The target is the HTH-type transcriptional regulator SarZ from Macrococcus.

Target sequence: MSDGLLAIRNLQKLQSEWTTLSRKILKSYDITFPQFRVLNGMHELQASGKRMTQSMVSEHTGIDVMTLSTIIRNLENRRLIRRQESRSDTRAKNVYLTTIGLSFIEEMEPIIEQAADSFFEEFSSDLKNQFCQLY

Starting nanobody, numbered sequentially rather than by an antibody scheme: QWQLVESGGGLVQAGGSLRLSCTASGFTFIVIAMAWYRQTAGNEREWVAFIFSNGVIIYAKSVKGRFTISRDNAKNTVYLQMNSLKPEDTAVYYCATTALPRGSLPIKTYWGQGTPVTVSS

All structures and binding outcomes here come from computed models of the complex, and none is measured.

The first variant is I32Y+N54D. In the starting binder, Ile32 of CDR1 rests against target Ser28 and Tyr29, and Asn54 of CDR2 hydrogen-bonds to the backbone of target Lys24. For this variant, the predicted strength of binding shrinks sharply, and no reliable pose emerges. Aspartate cannot donate a hydrogen bond as asparagine does, and tyrosine needs more room than isoleucine, but their effects cannot be separated. The starting design remains the current lead.

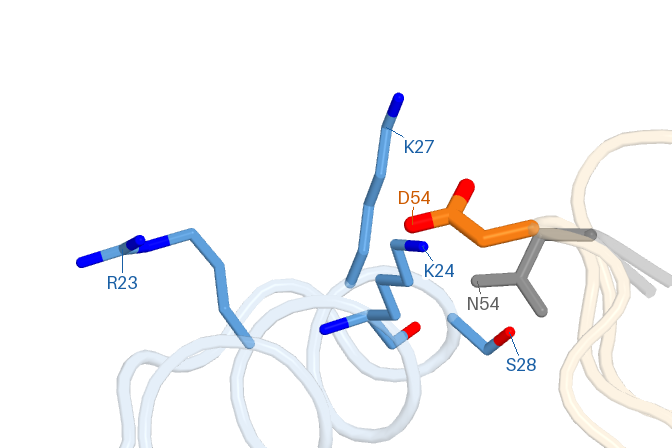
N54D is shown with the old side chain gray, the new one orange, and target Arg23, Lys24, Lys27 and Ser28 blue. Each close-up shows one of several predicted models, with close polar atoms joined by dashes; the text counts only contacts that most of the models share.

N54Y+P106Q replaces the same asparagine along with CDR3 Pro106, which only grazes target Ile100 and Ser103. Upon these substitutions, the complex is predicted to form far less readily. The binder has no dependable placement, so loss of the bond to target Lys24 is only a possible cause.

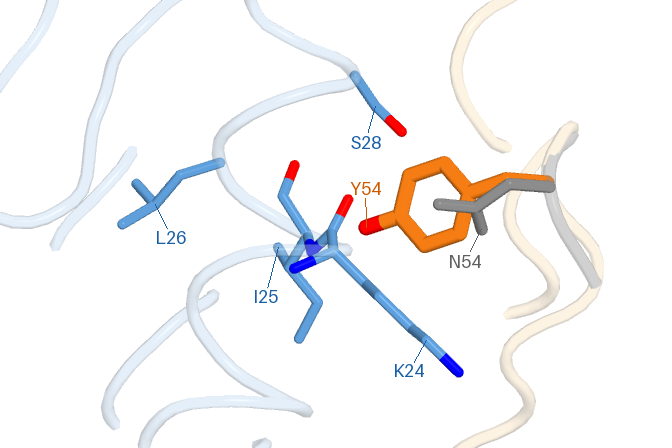
N54Y, overlaid on the earlier pose, is shown beside target Lys24, Ile25, Leu26 and Ser28.

L105D+T109N alters CDR3, where Leu105 lies against target Leu80 and Phe104, and Thr109 hydrogen-bonds to target Glu107. The pair makes modelled binding much weaker and leaves the pose uncertain. A carboxylate among hydrophobic side chains is plausibly costly, though losing the threonine may also matter.

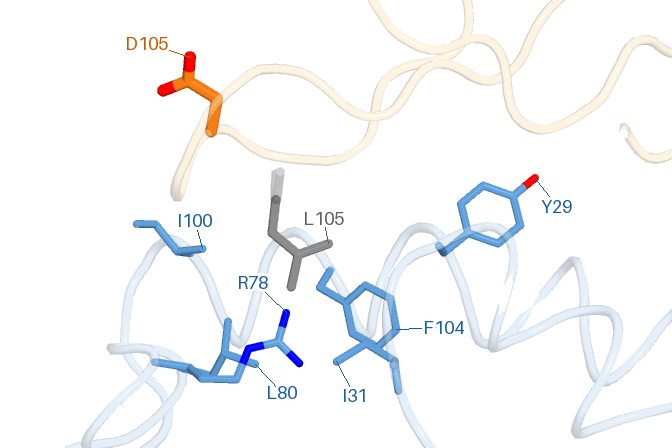
L105D, overlaid on the earlier pose, is shown near target Tyr29, Leu80, Ile100 and Phe104.

L100V+I107G shortens two CDR3 side chains: Leu100 touches target Tyr29, and Ile107 touches target Tyr29 and Phe104. The direction of predicted binding is steeply downward. No trustworthy pose is available, but the pair probably strips hydrophobic cover from these rings, and glycine may loosen the loop.

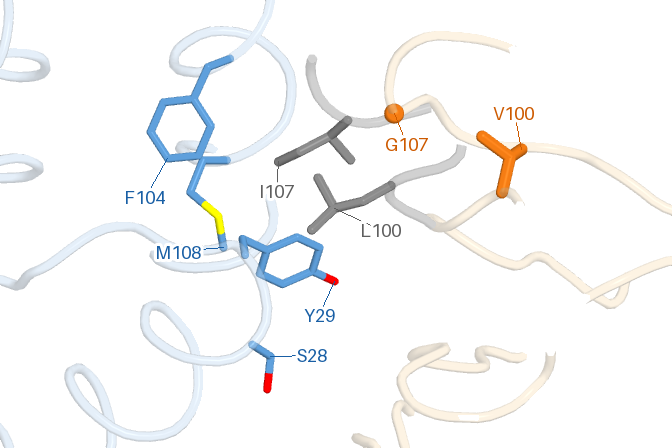
L100V+I107G, overlaid on the earlier pose, is shown with target Ser28, Tyr29, Phe104 and Met108.

N54T+I107L changes the binder asparagine that bonds to target Lys24 and the isoleucine that meets target Tyr29 and Phe104. Evaluated in the model, the pair helps binding and becomes the current lead. Binder Thr54 keeps the bond, lies against target Lys24, Lys27 and Ser28, and hydrogen-bonds to Ser28, as binder Ser53 now does. Binder Leu107 retains both aromatic contacts, reaches target Glu107 and makes a backbone hydrogen bond with target Ser103, while binder Leu105 trades target Leu80 for Ile100. Both sites appear to fit more closely, so neither earns sole credit.

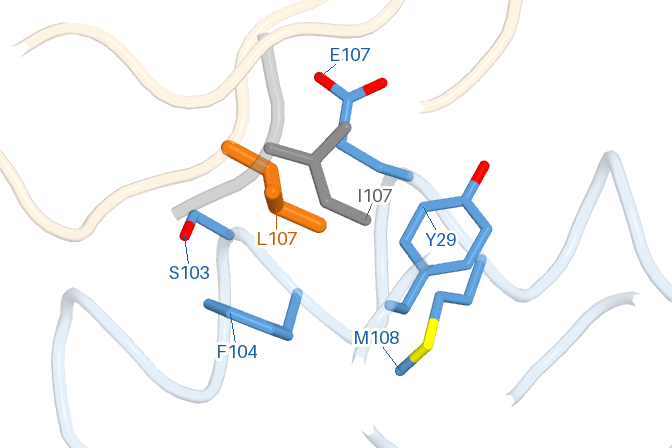
I107L is shown among target Tyr29, Ser103, Phe104, Glu107 and Met108.

S53Y+P106R replaces binder Ser53, which hydrogen-bonds to target Ser28, and Pro106, now resting on target Ile100 and Ser103. For this variant, the expected strength of binding shrinks. The tyrosine touches Ser28 without hydrogen-bonding to it, and the arginine keeps only Ser103. Either the lost polar bonds or the lost hydrophobic contact could be responsible.

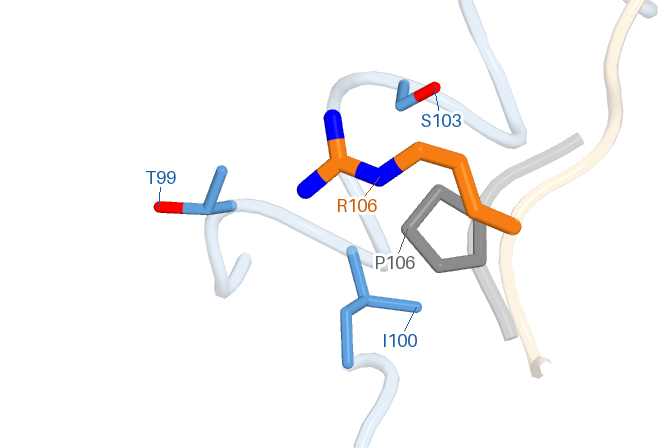
P106R is shown beside target Thr99, Ile100 and Ser103.

T54D changes only the binder threonine that engages target Lys24, Lys27 and Ser28. Upon this substitution, the complex is predicted to form more readily, and the variant becomes the current lead. The aspartate keeps just a contact with Lys24. Binder Val56 and Thr98 gain target Leu21 and Ile111 respectively, while binder Ile32 loses its contacts and Leu105 leaves target Ile100. These shifts do not readily explain the gain, though attraction to the nearby lysines may contribute.

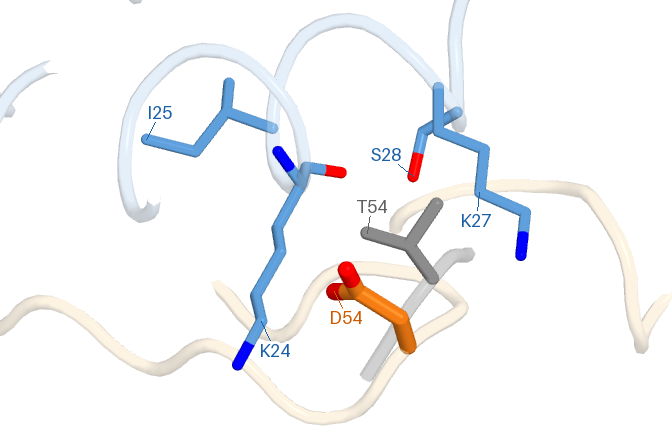
T54D is shown with target Lys24, Ile25, Lys27 and Ser28.

P106F+L107I replaces binder Pro106, which touches target Ile100, and Leu107, which sits among target Tyr29, Phe104, Glu107 and Met108. Predicted binding moves downward. The phenylalanine spreads over target Thr99, Ile100 and Ser103, but the isoleucine misses Tyr29 and Met108. Binder Thr98 also loses target Tyr29 and Ile111, although binder Ile32 and Phe50 regain contacts. Isoleucine, branching nearer the backbone, may fit this patch less well than leucine.

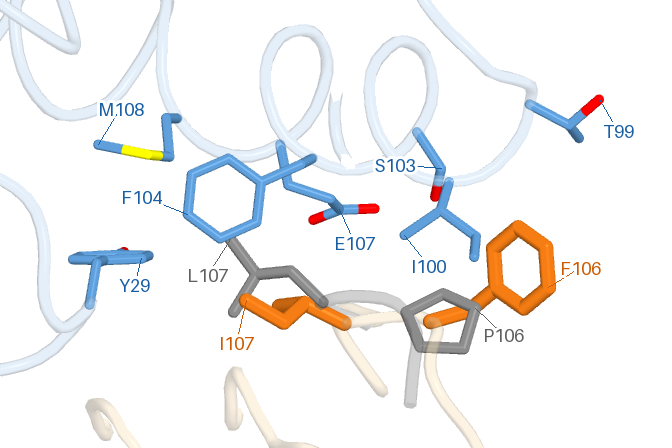
P106F+L107I is shown with target Tyr29, Thr99, Ile100, Ser103, Phe104, Glu107 and Met108.

I32Y+P106Y replaces binder Ile32, now without a steady partner, and Pro106, still against target Ile100. On evaluation, the pair helps computed binding and is carried forward. Binder Tyr32 meets target Tyr29, while Tyr106 covers target Thr99, Ile100 and Ser103 and hydrogen-bonds to Thr99. Binder Val31 and Thr98 gain backbone hydrogen bonds with target Ser28 and Tyr29 respectively, though binder Ser53 loses one. A ring bearing a hydroxyl plausibly suits the partly polar surface around target Thr99. The current lead now contains both substitutions of the first variant, so their effect seems to depend on the accompanying CDR3.

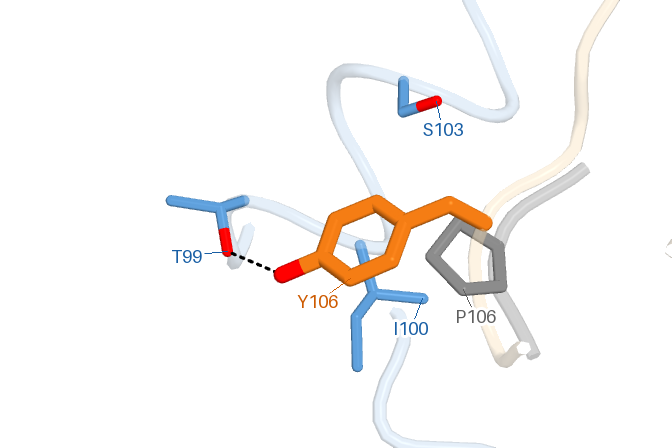
P106Y is shown beside target Thr99, Ile100 and Ser103.

A33G+F52P alters CDR1 Ala33, which brushes target Ser28 and Tyr29, and CDR2 Phe52, which presses on target Ile25 and Ile111. The pair makes predicted binding far weaker, with no credible pose. Proline removes a ring that bridges two target helices, and either substitution could disturb the binder's backbone.

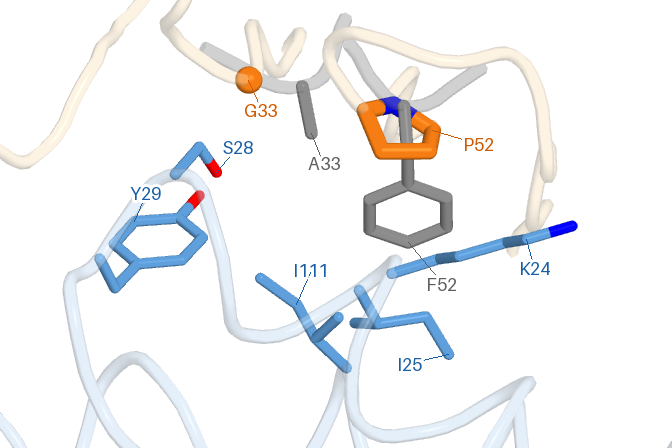
A33G+F52P is shown with target Lys24, Ile25, Ser28, Tyr29 and Ile111.

F50T+D54F replaces binder Phe50, which contacts target Ile111, and Asp54, which touches target Lys24 and now forms a salt bridge with Lys27. For this variant, the modelled strength of binding persists at about the same level, and the current lead stays. Binder Thr50 only skims target Gln114, but Phe54 lies on target Leu21, Lys24 and Ile25, and framework Tyr37 and Trp47 hydrogen-bond to Gln114. These gains may offset the missing ring and the contacts lost by binder Ser53 and Val56.

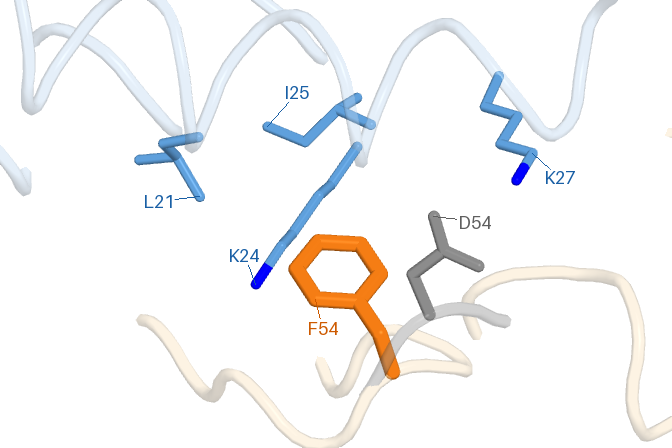
D54F is shown with target Leu21, Lys24, Ile25 and Lys27.

Y32N+V56L changes binder Tyr32, which leans on target Tyr29, and CDR2 Val56, which nestles among target Leu21, Lys24 and Ile25. With these substitutions, the complex is expected to form less readily. The asparagine scarcely reaches target Ser28, the leucine loses Lys24, and binder Thr98 gives up its backbone bond with Tyr29. Reduced cover of Tyr29 and a poorer fit of the longer leucine are both plausible causes.

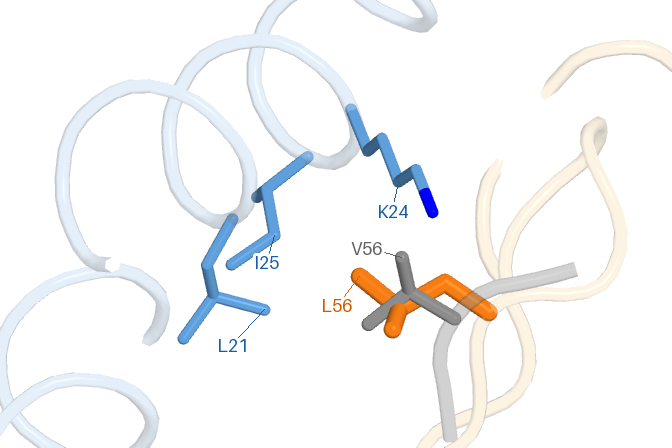
V56L is shown beside target Leu21, Lys24 and Ile25.

L105M replaces the CDR3 leucine that rests on target Ile100. It makes predicted binding essentially no different and is not kept. Methionine holds that contact and extends to target Arg79, suggesting that either hydrophobic side chain serves and that the extra reach adds little.

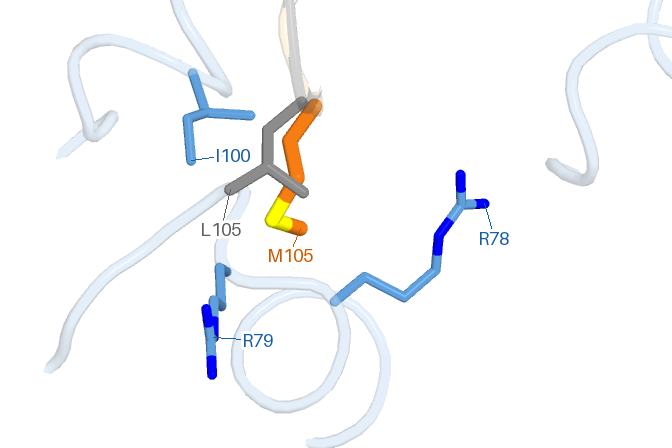
L105M is shown near target Arg78, Arg79 and Ile100.

V56Y changes only the binder valine that meets target Leu21, Lys24 and Ile25. The direction of computed binding is downward. The new tyrosine keeps Leu21 and Lys24 but loses Ile25, and binder Tyr32 parts from target Tyr29. Together with the leucine variant, this suggests that a compact side chain sits best against this helix.

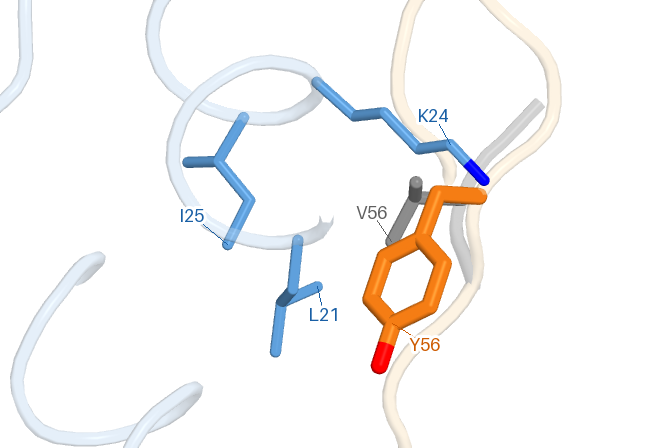
V56Y is shown beside target Leu21, Lys24 and Ile25.

A33V+T109R replaces binder Ala33, in marginal contact with target Ser28 and Tyr29, and Thr109, hydrogen-bonded to target Glu107. Evaluated in the model, the pair hurts binding severely. The arginine forms a salt bridge with Glu107, but binder Val31 and Thr98 lose their backbone bonds with Ser28 and Tyr29, and binder Ile58 leaves target Ser118. Added bulk at either site may shift the binder enough to outweigh the charge pair.

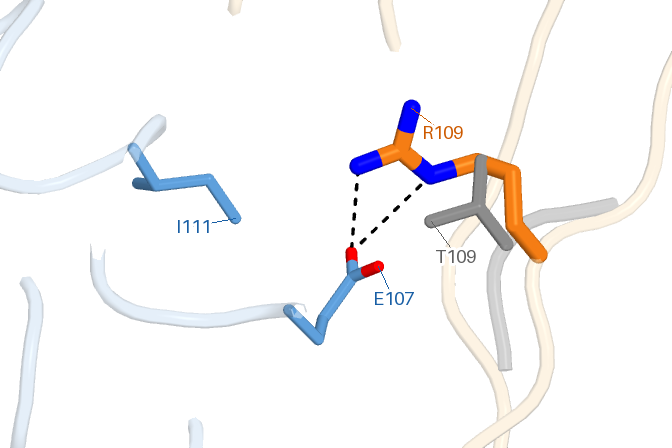
T109R is shown with target Glu107 and Ile111.

D54T+Y59F alters CDR2, where Asp54 touches target Lys24 and pairs with Lys27, and Tyr59 lightly brushes target Ser118 and Glu121. For this variant, the predicted strength of binding grows, making it the current lead. The threonine trades the salt bridge for a hydrogen bond to the Lys24 backbone and lies against both lysines, while the phenylalanine stays peripheral. Binder Thr109 gains a backbone bond with target Glu107, and Ile58 loses target Ser118. Since T54D alone was favored earlier, the gain may reflect Y59F or the tyrosines since added at binder positions 32 and 106.

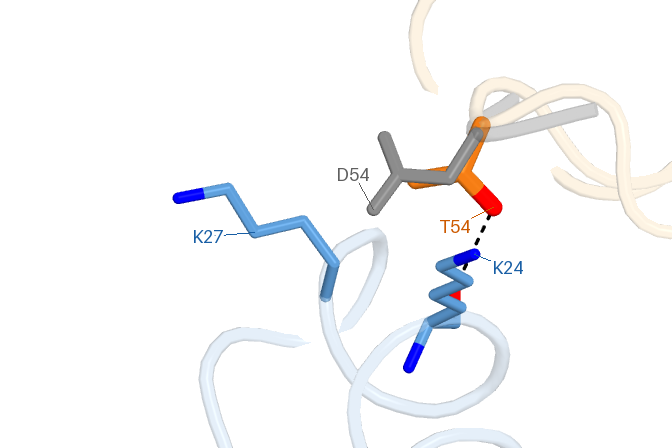
D54T is shown beside target Lys24 and Lys27.

T54W+T109A replaces two binder threonines, one hydrogen-bonded to the backbone of target Lys24 and the other to target Glu107. Upon these substitutions, the modelled complex forms far less readily, and its arrangement is unresolved. Removing a bonding hydroxyl from each of two loops is a likely cause, and tryptophan may also be hard to accommodate.

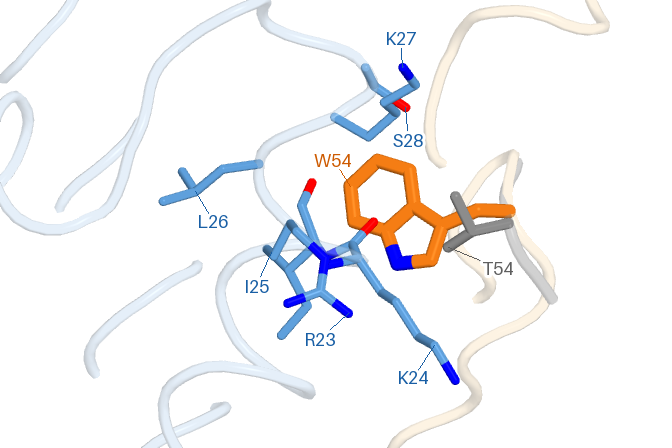
T54W, overlaid on the earlier pose, is shown along target Arg23 to Ser28.

F52W+T98N changes binder Phe52, lying on target Ile25 and Ile111, and CDR3 Thr98, which touches target Tyr29 and Ile111 and shares a backbone bond with Tyr29. The pair makes predicted binding much weaker. Tryptophan keeps both isoleucines and hydrogen-bonds to Tyr29, but asparagine abandons the threonine's contacts for a bond to target Glu107. Binder Val31 and Ala33 lose backbone bonds with target Ser28 and Tyr29, so poorer seating on that loop probably outweighs the new bonds.

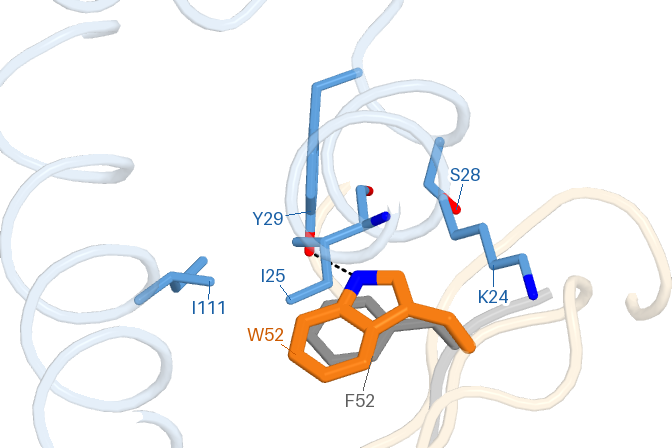
F52W is shown with target Lys24, Ile25, Ser28, Tyr29 and Ile111.

The best design overall is the lead reached with D54T+Y59F. It differs from the start by I32Y+N54T+Y59F+P106Y+I107L and is predicted to bind far better, with a confidently modelled interface.

Final sequence: QWQLVESGGGLVQAGGSLRLSCTASGFTFIVYAMAWYRQTAGNEREWVAFIFSTGVIIFAKSVKGRFTISRDNAKNTVYLQMNSLKPEDTAVYYCATTALPRGSLYLKTYWGQGTPVTVSS

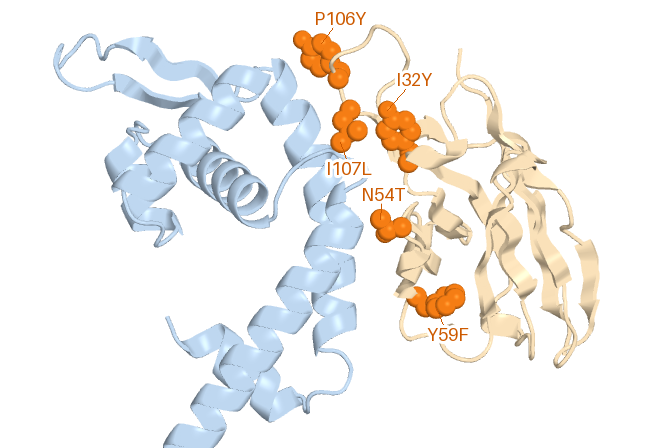
The whole final complex is shown with the target pale blue, the binder pale orange, and side chains that differ from the start as orange spheres.

The predictions favor a binder seated closely on the target's Ser28 and Tyr29 loop, with backbone hydrogen bonds from binder Val31, Ala33 and Thr98, a small hydroxyl at Ser53 and a ring at Tyr32. The flanking helices take hydrophobic side chains of particular shapes: binder Phe52 across target Ile25 and Ile111, compact Val56 by target Leu21 and Lys24, and Leu107 among target Tyr29, Phe104 and Met108. Hydroxyl-bearing binder residues supply further anchors, with Tyr106 bonding to target Thr99, Thr109 to target Glu107 and Thr54 to the backbone of target Lys24. At the edge, binder Trp47 and Phe50 cover target Gln114, and Lys64 pairs with target Glu121.

There is some freedom at binder position 54, where the preference depends on the surrounding sequence, and at 105, where methionine matches leucine. The predictions disfavor larger residues at binder position 56. With less certainty, because these substitutions came in pairs, they also disfavor aspartate at 105, glycine or isoleucine at 107, and replacing binder Ala33, Phe52, Ser53, Thr98 or Thr109. A new salt bridge or hydrogen bond is not expected to pay off if it costs the backbone bonds to the target loop.